# Editing a nanobody against the anti-sigma F factor antagonist

Our target, the anti-sigma F factor antagonist: MLLETEKVDNSLIVKIKGELDLLTAETFRNLVERAITAEKAQHLILDLEHVDFIDSSGLGVILGRYRRIREQGGNMAIVGVKPHVKRVLELAGILGIVKVYHQTEQALQEVN

Our starting nanobody, numbered sequentially along the chain: QVQLQESGGGLEQPGGSLRLSCATSGVGYTFFIVGWYRQAPGKQRELVATFIGGDDTVYADFVEGRFTISRDNAKNTVYLQMNGLRPEDTAVYYCHAYAAPRGSREAPDYWGQGTQVTVSS

Here is the predicted structure of the unmutated complex.
Amino acid sequence: MLLETEKVDNSLIVKIKGELDLLTAETFRNLVERAITAEKAQHLILDLEHVDFIDSSGLGVILGRYRRIREQGGNMAIVGVKPHVKRVLELAGILGIVKVYHQTEQALQEVN
Amino acid sequence: QVQLQESGGGLEQPGGSLRLSCATSGVGYTFFIVGWYRQAPGKQRELVATFIGGDDTVYADFVEGRFTISRDNAKNTVYLQMNGLRPEDTAVYYCHAYAAPRGSREAPDYWGQGTQVTVSS
């Protein structure tokens, strides 16, 4: 799993490459939390375009990041998602609480 | 073979309660998404409540705190406690499960045959 971060205004953009699963979920949680804290970000944008696979641990950490962001009054969005990952997010009900956009610029506007 | 069997539906009065059960059986799968959908006449099937991961849960907005999803892993059974029933809750309720993939990026999902819940108007 590779993770890249960028702060734009009050939003942290997190790009994930690889898999969100039992083996990577804790590392993802820790790295994202460190980046939110270090950058003092209010909002979170997950770029999942290069995520190939997600299991129950991955779903749990996505929901956990959502709850953590909402606790501080921020918003969360997803940019890009492969069809099979999108189906899993939909079946898990995550798309009822977190919106998916095609472009980062749109997500940046919608979380503010 | 994974099988999902719903039970516990029926006729209720507004404000009443029902508890739905979904018994799961089959070979060796650990479900990482398991929960409940519903479909009213003339409407699309919609999520009601689901477990994701261990004990994390997602509820549809229309639940408004009235329903509670739970499970008993020893019995391989998922429950939906439905309180404060309204006529709008009238639907066929389906148990749904999505298994963890084994080397596949797409996993099969499984549906029960449904149980009817009817709330008189």

Every structure and binding outcome here came from computation rather than experiment.

## CDR1 and CDR2 against the target's helices

We began with F32->Q in CDR1, where the phenylalanine lay against target D55, S56, L59 and V88. Predicted affinity after this edit: improved. The glutamine kept only S56, so perhaps a polar side chain suited this partly polar spot better than a ring. This variant became the parent sequence, our baseline for further edits.

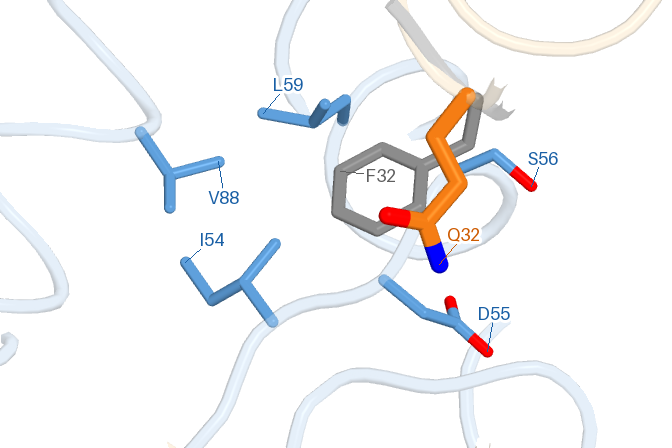
F32->Q near target D55, S56, L59 and V88, with the old side chain gray, the new one orange and target residues blue. These views use one predicted model apiece and draw its polar contacts as dashes; only those that persist from model to model count as bonds in the text.

Next came I33->M, T50->F and R105->S. Binder I33 had touched target L59, L91 and A92, while T50 met A92 and R105 met D52. There was reason to expect much weaker binding. No reliable pose emerged; crowding around A92 was one possible cause, and we kept the parent sequence.

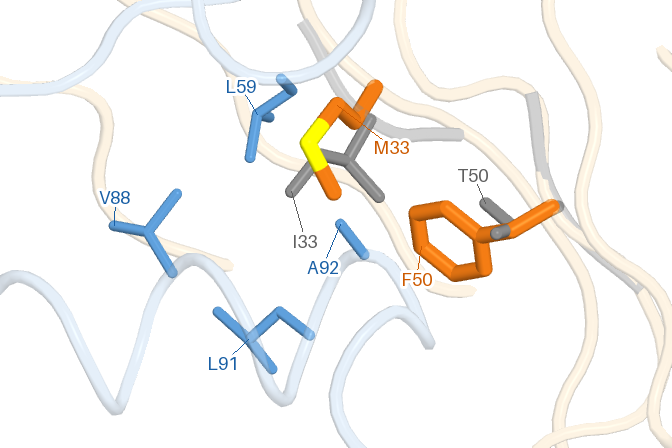
I33->M and T50->F overlaid on the parent pose, near target L59, L91 and A92.

Then we combined T50->I, G53->L and Y98->M. The threonine had rested on target A92, the glycine had grazed S56, and the tyrosine had covered V88 and L91. Following these edits, predicted binding was greatly reduced. With no trustworthy placement of the nanobody, we could not single out a cause.

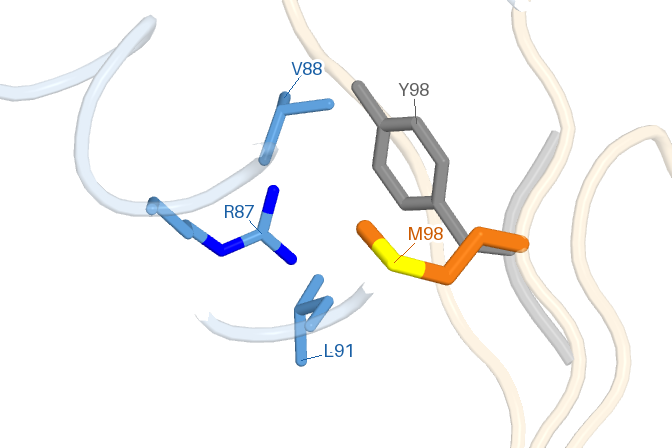
Y98->M overlaid on the parent pose, beside target R87, V88 and L91.

T50->S and I52->E changed two CDR2 residues that shared target A92, with the isoleucine also reaching L59 and L63. When we made these edits, modelled binding went far down. The pose was uncertain, though burying a charge among leucines would plausibly be costly.

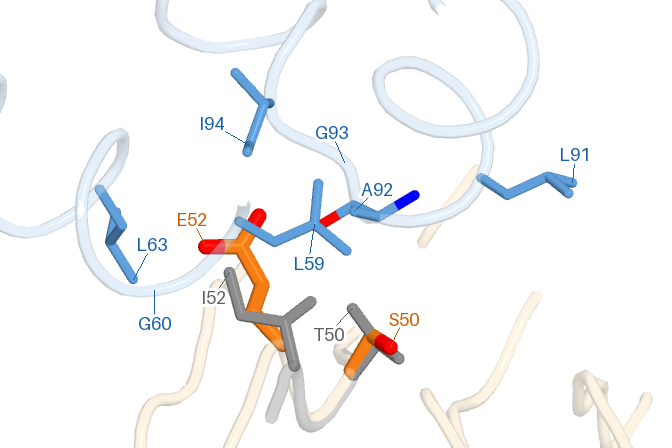
T50->S and I52->E overlaid on the parent pose, near target L59, L63 and A92.

Q32->R and I52->Y replaced the glutamine on target S56 and that same isoleucine. Computed affinity after the pair: sharply reduced. No convincing complex formed. Either larger side chain might have been hard to accommodate.

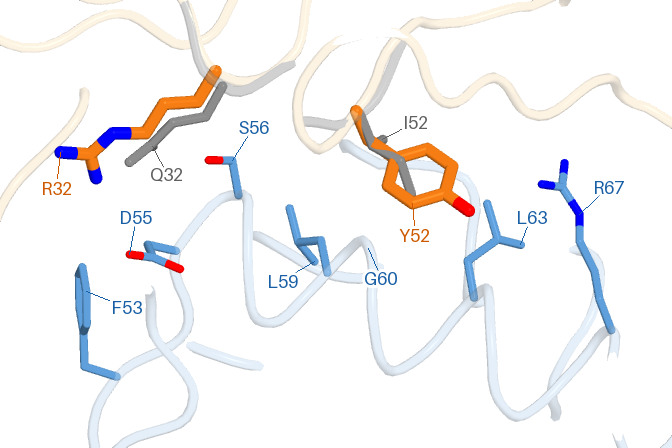
Q32->R and I52->Y overlaid on the parent pose, near target S56, L59 and L63.

## CDR2 beside target R67

Now to G53->A and D56->G. Binder G53 had brushed target S56, while binder D56 leaned on L63 and formed a salt bridge with R67. There was reason to expect much stronger binding, and both edits entered the parent sequence.

The alanine still brushed S56, and the new glycine only skimmed L63, without the salt bridge. Binder T50 gained a hydrogen bond to the target's A92 backbone, V58 reached I97, and I52 traded L63 for S56, although Y37 lost its bond to the L91 backbone. Glycine's flexibility may have let CDR2 settle better, but the edits were not tested apart.

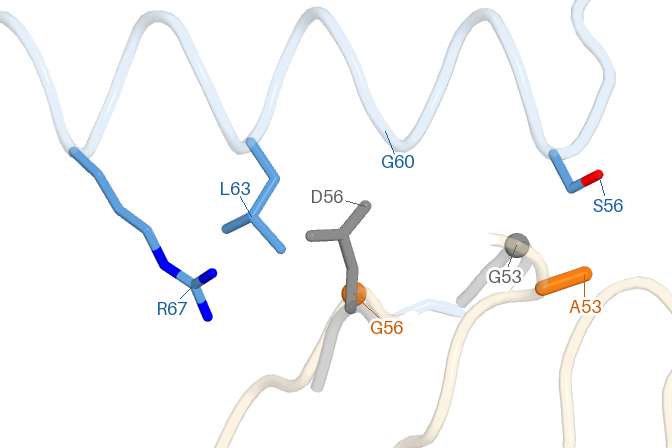
G53->A and D56->G beside target S56, L63 and R67.

T57->R, A100->S and A107->D followed. The threonine had hydrogen-bonded to target R67 through both backbone and side chain; in CDR3, A100 had no steady partner and A107 grazed target R87. Following these edits, predicted binding was enhanced, and all three were carried forward. The arginine kept the backbone bond, while the serine lightly touched target F53 and the aspartate grazed R87. These contacts did not clearly explain the gain.

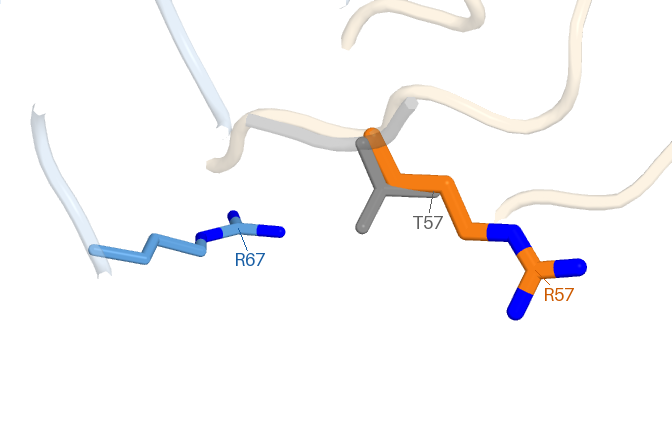
T57->R beside target R67.

## The patch around target L91 and A92

I33->F put a ring where isoleucine had nestled against target L59, L91 and A92. When we made this edit, modelled binding went down. The ring kept those partners and added V88, and binder Y37 regained its bond to L91, but binder I52 lost A92. The extra bulk may have displaced a neighbour.

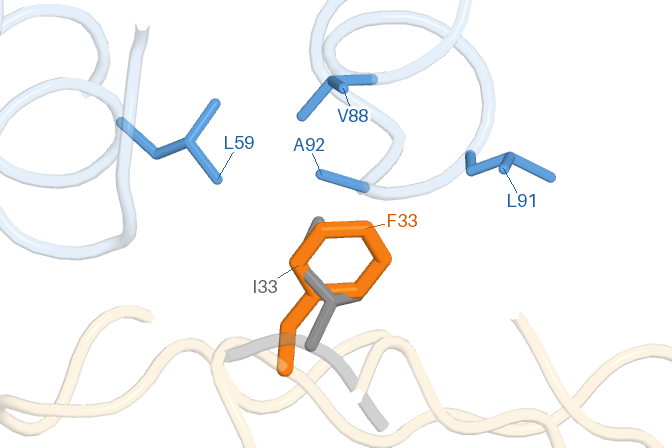
I33->F among target L59, V88, L91 and A92.

T50->A changed the threonine that both touched target A92 and hydrogen-bonded to its backbone. Predicted affinity after this edit: greatly reduced. Alanine preserved the touch but had no hydroxyl for the bond, which suggested that the bond mattered.

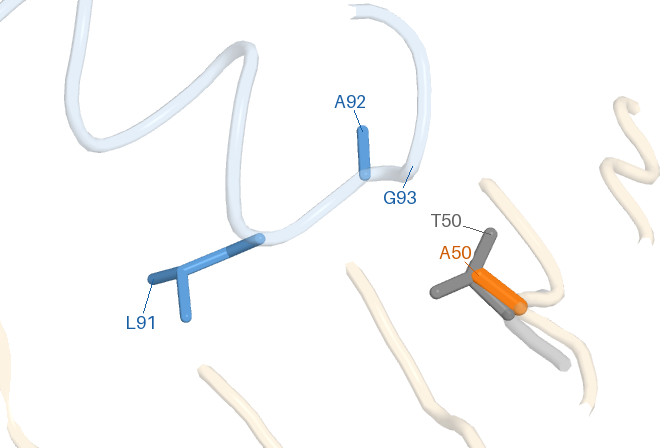
T50->A beside target L91, A92 and G93.

In CDR3, Y98->I replaced the tyrosine spanning target V88 and L91. There was reason to expect that this made binding far weaker. Isoleucine reached only L91. Being hydrophobic was apparently not enough without the ring's length and breadth.

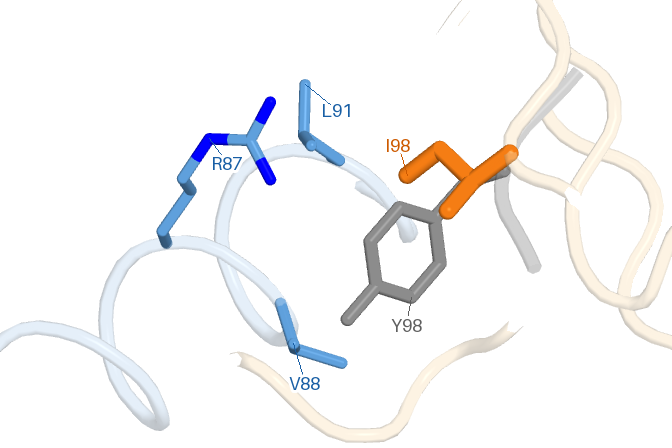
Y98->I beside target R87, V88 and L91.

## CDR2 and CDR3, from target A92 to F53

We then paired T50->M with R102->I. The threonine held target A92, while the arginine lay on F53 and formed salt bridges with E19 and D21. Following these edits, computed binding was sharply reduced. There was no dependable pose to inspect, but neither replacement could make its predecessor's polar bonds, a likely cost.

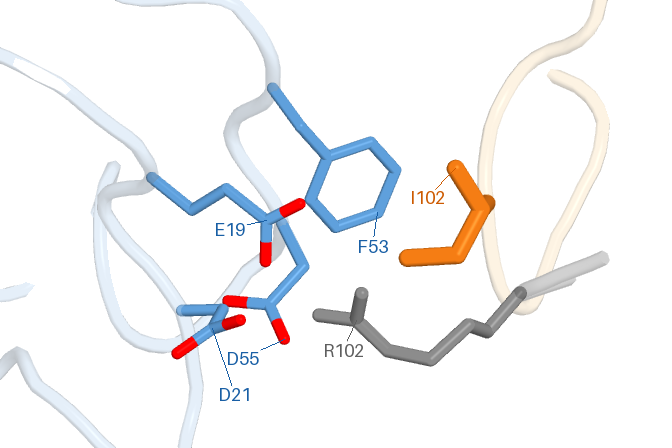
R102->I overlaid on the parent pose, near target E19, D21 and F53.

I52->A shortened the side chain resting on target S56, L59 and A92. With this edit, predicted binding went down steeply. The nanobody shifted, bringing the alanine onto target G60 and binder D55 into a salt bridge with target R29. Binder I33 lost L91, and T50 lost its hold on A92. The isoleucine had probably been keeping its neighbours in position.

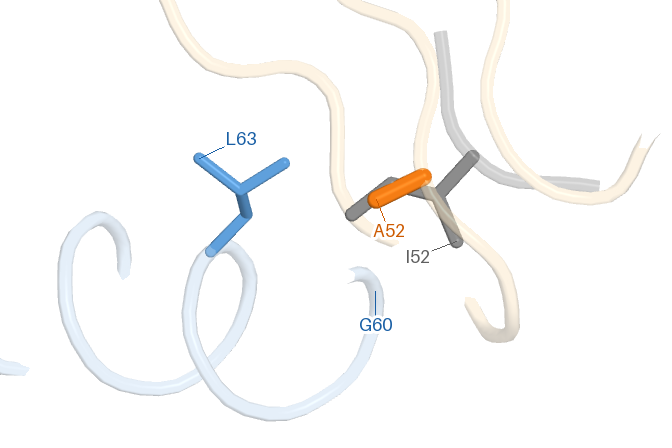
I52->A near target G60 and L63, with the parent overlaid on the new pose.

D107->L changed an aspartate that only grazed target R87. Modelled affinity after this edit: much reduced. The leucine settled on target F53, and binder R105 engaged F53 and E19. Binder R102 lost both of those partners, and V58 lost target I97. The new hydrophobic contact seemed to draw CDR3 into a poorer arrangement.

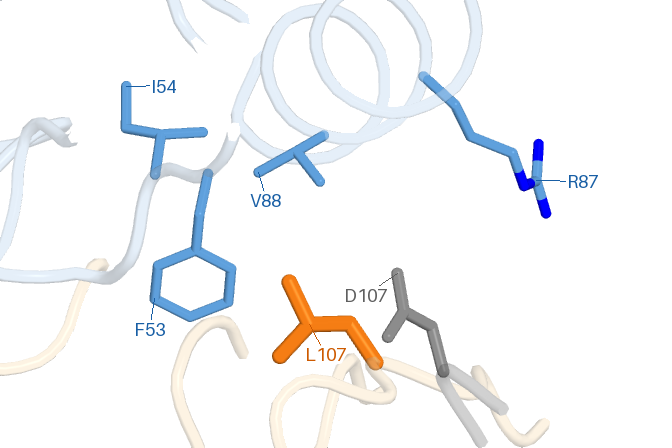
D107->L near target F53, R87 and V88.

## The loops facing target S56 and R67

Q32->R came next with R57->T. By now the glutamine hydrogen-bonded to both the backbone and side chain of target S56, while binder R57's backbone bonded to R67. There was reason to expect far weaker binding. In a different pose, the new arginine only skimmed target L22, S56 and S57, and the threonine hardly met R67. The lost hydrogen bonds probably contributed.

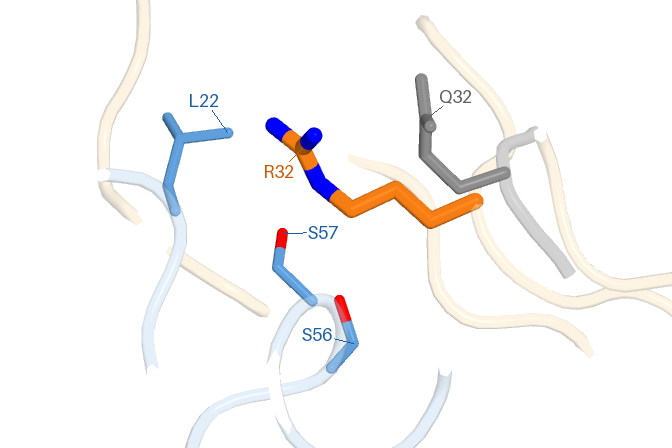
Q32->R near target L22, S56 and S57, with the parent overlaid on the new pose.

What about I33->L, A53->S and G56->F? The isoleucine sat on target L59, L91 and A92, while the alanine brushed S56 and the glycine brushed L63. Following these edits, predicted binding was greatly reduced. Leucine and serine kept the old partners, and the ring spread over target G60, L63, G64 and R67. Yet binder T50 and R57 lost their hydrogen bonds and I52 lost target S56, perhaps because the added bulk moved CDR2.

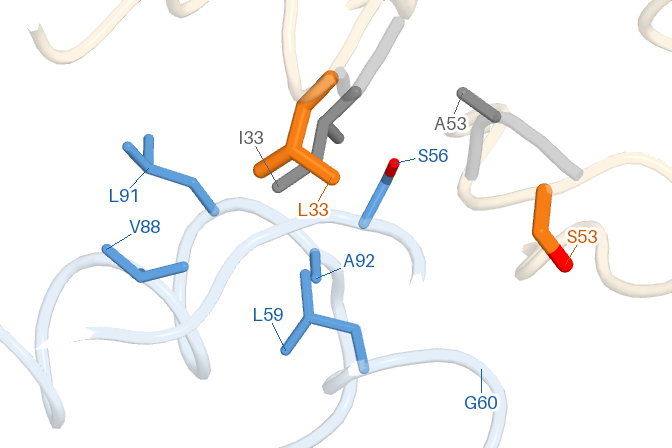
I33->L and A53->S near target S56, L59, L91 and A92.

T50->M and R57->E altered the residues hydrogen-bonded to target A92 and R67, respectively. When we made them, computed binding went far down. The nanobody docked differently, with methionine on target L63. Glutamate kept the backbone bond and added a salt bridge to R67, which apparently could not offset losing A92.

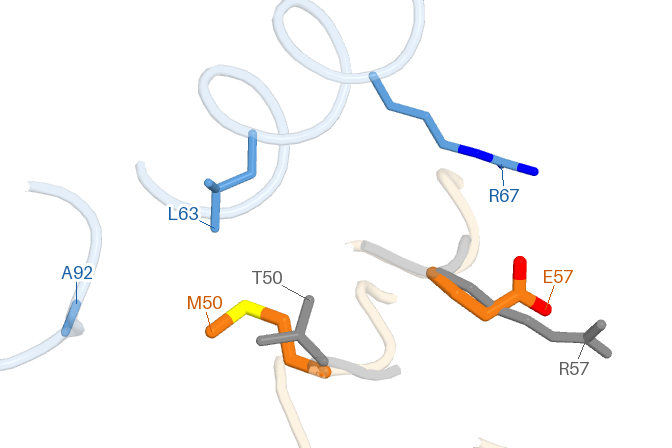
T50->M and R57->E near target L63, R67 and A92, with the parent overlaid on the new pose.

Q32->R was then made alone, replacing the glutamine bonded to target S56. Predicted affinity after this edit: sharply reduced. Arginine found no stable partner and the pose shifted; binder T50 lost its hydrogen bond, and R102 lost target E19 and F53. The site seemed to prefer a shorter, neutral amide.

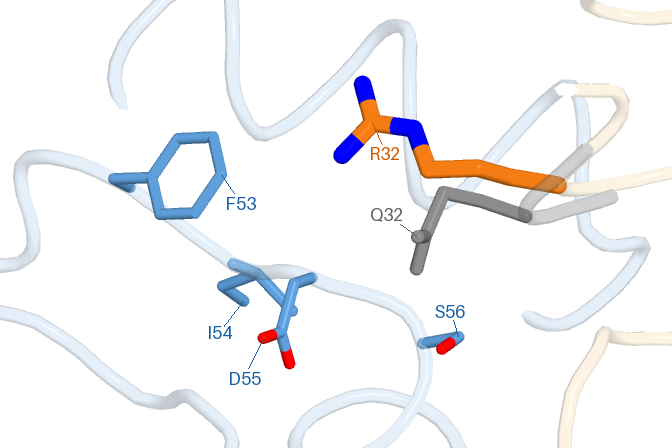
Q32->R near target F53, D55 and S56.

A53->H enlarged a residue that lightly touched target S56. There was reason to expect binding to be neither stronger nor weaker, so the parent sequence stayed. Histidine likewise just brushed S56, although binder R102 lost target F53. There was probably spare room at this edge.

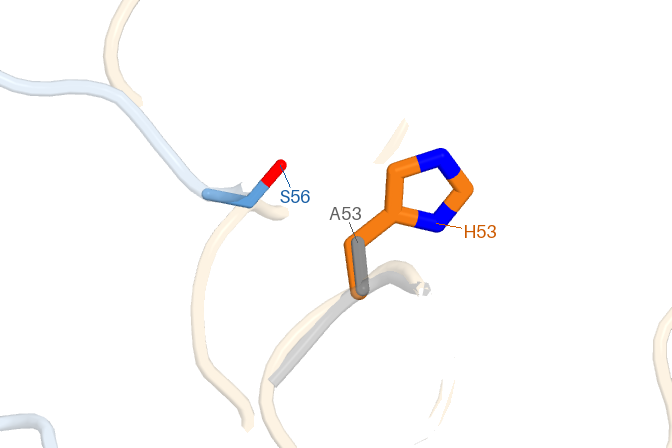
A53->H beside target S56.

I33->L and I52->V changed the two isoleucines sharing target L59 and A92, the former also touching L91 and the latter S56. Following these edits, modelled binding was much reduced. No credible pose remained. Both replacements were still hydrophobic, so exact shape may have mattered at one or both positions.

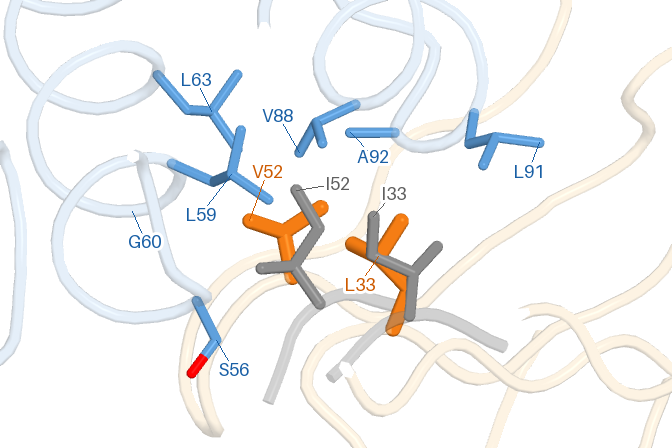
I33->L and I52->V overlaid on the parent pose, near target S56, L59, L91 and A92.

## The whole interface

The best design carried F32->Q, G53->A, D56->G, T57->R, A100->S and A107->D. It had a confidently modelled interface and was predicted to bind far better than the starting nanobody.

Its sequence: QVQLQESGGGLEQPGGSLRLSCATSGVGYTFQIVGWYRQAPGKQRELVATFIAGDGRVYADFVEGRFTISRDNAKNTVYLQMNGLRPEDTAVYYCHAYASPRGSREDPDYWGQGTQVTVSS

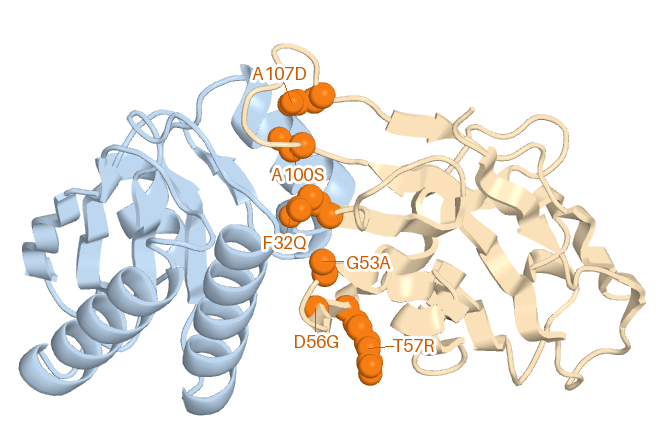
The final complex, with the target pale blue, the binder pale orange and side chains that differ from the start as orange spheres.

So what did this target want? The predictions favored a closely fitted hydrophobic centre: binder I33 and I52 over target L59 and A92, and an aromatic Y98 over V88 and L91. Around it they favored precise polar partners, with Q32's amide on target S56, T50's hydroxyl on the A92 backbone, R57's backbone on R67, and probably R102's positive charge beside E19 and D21. Binder V58, H96 and D109 also made contacts, but were never varied.

Binder position 53 tolerated histidine as well as alanine, while glycine at 56 was favored only as part of a pair. The predictions argued against arginine at binder position 32, a ring at 33, alanine at 50 or 52, isoleucine at 98 and leucine at 107. Above all, they favored keeping the central fit and its hydrogen bonds over adding contacts or salt bridges that disturbed them.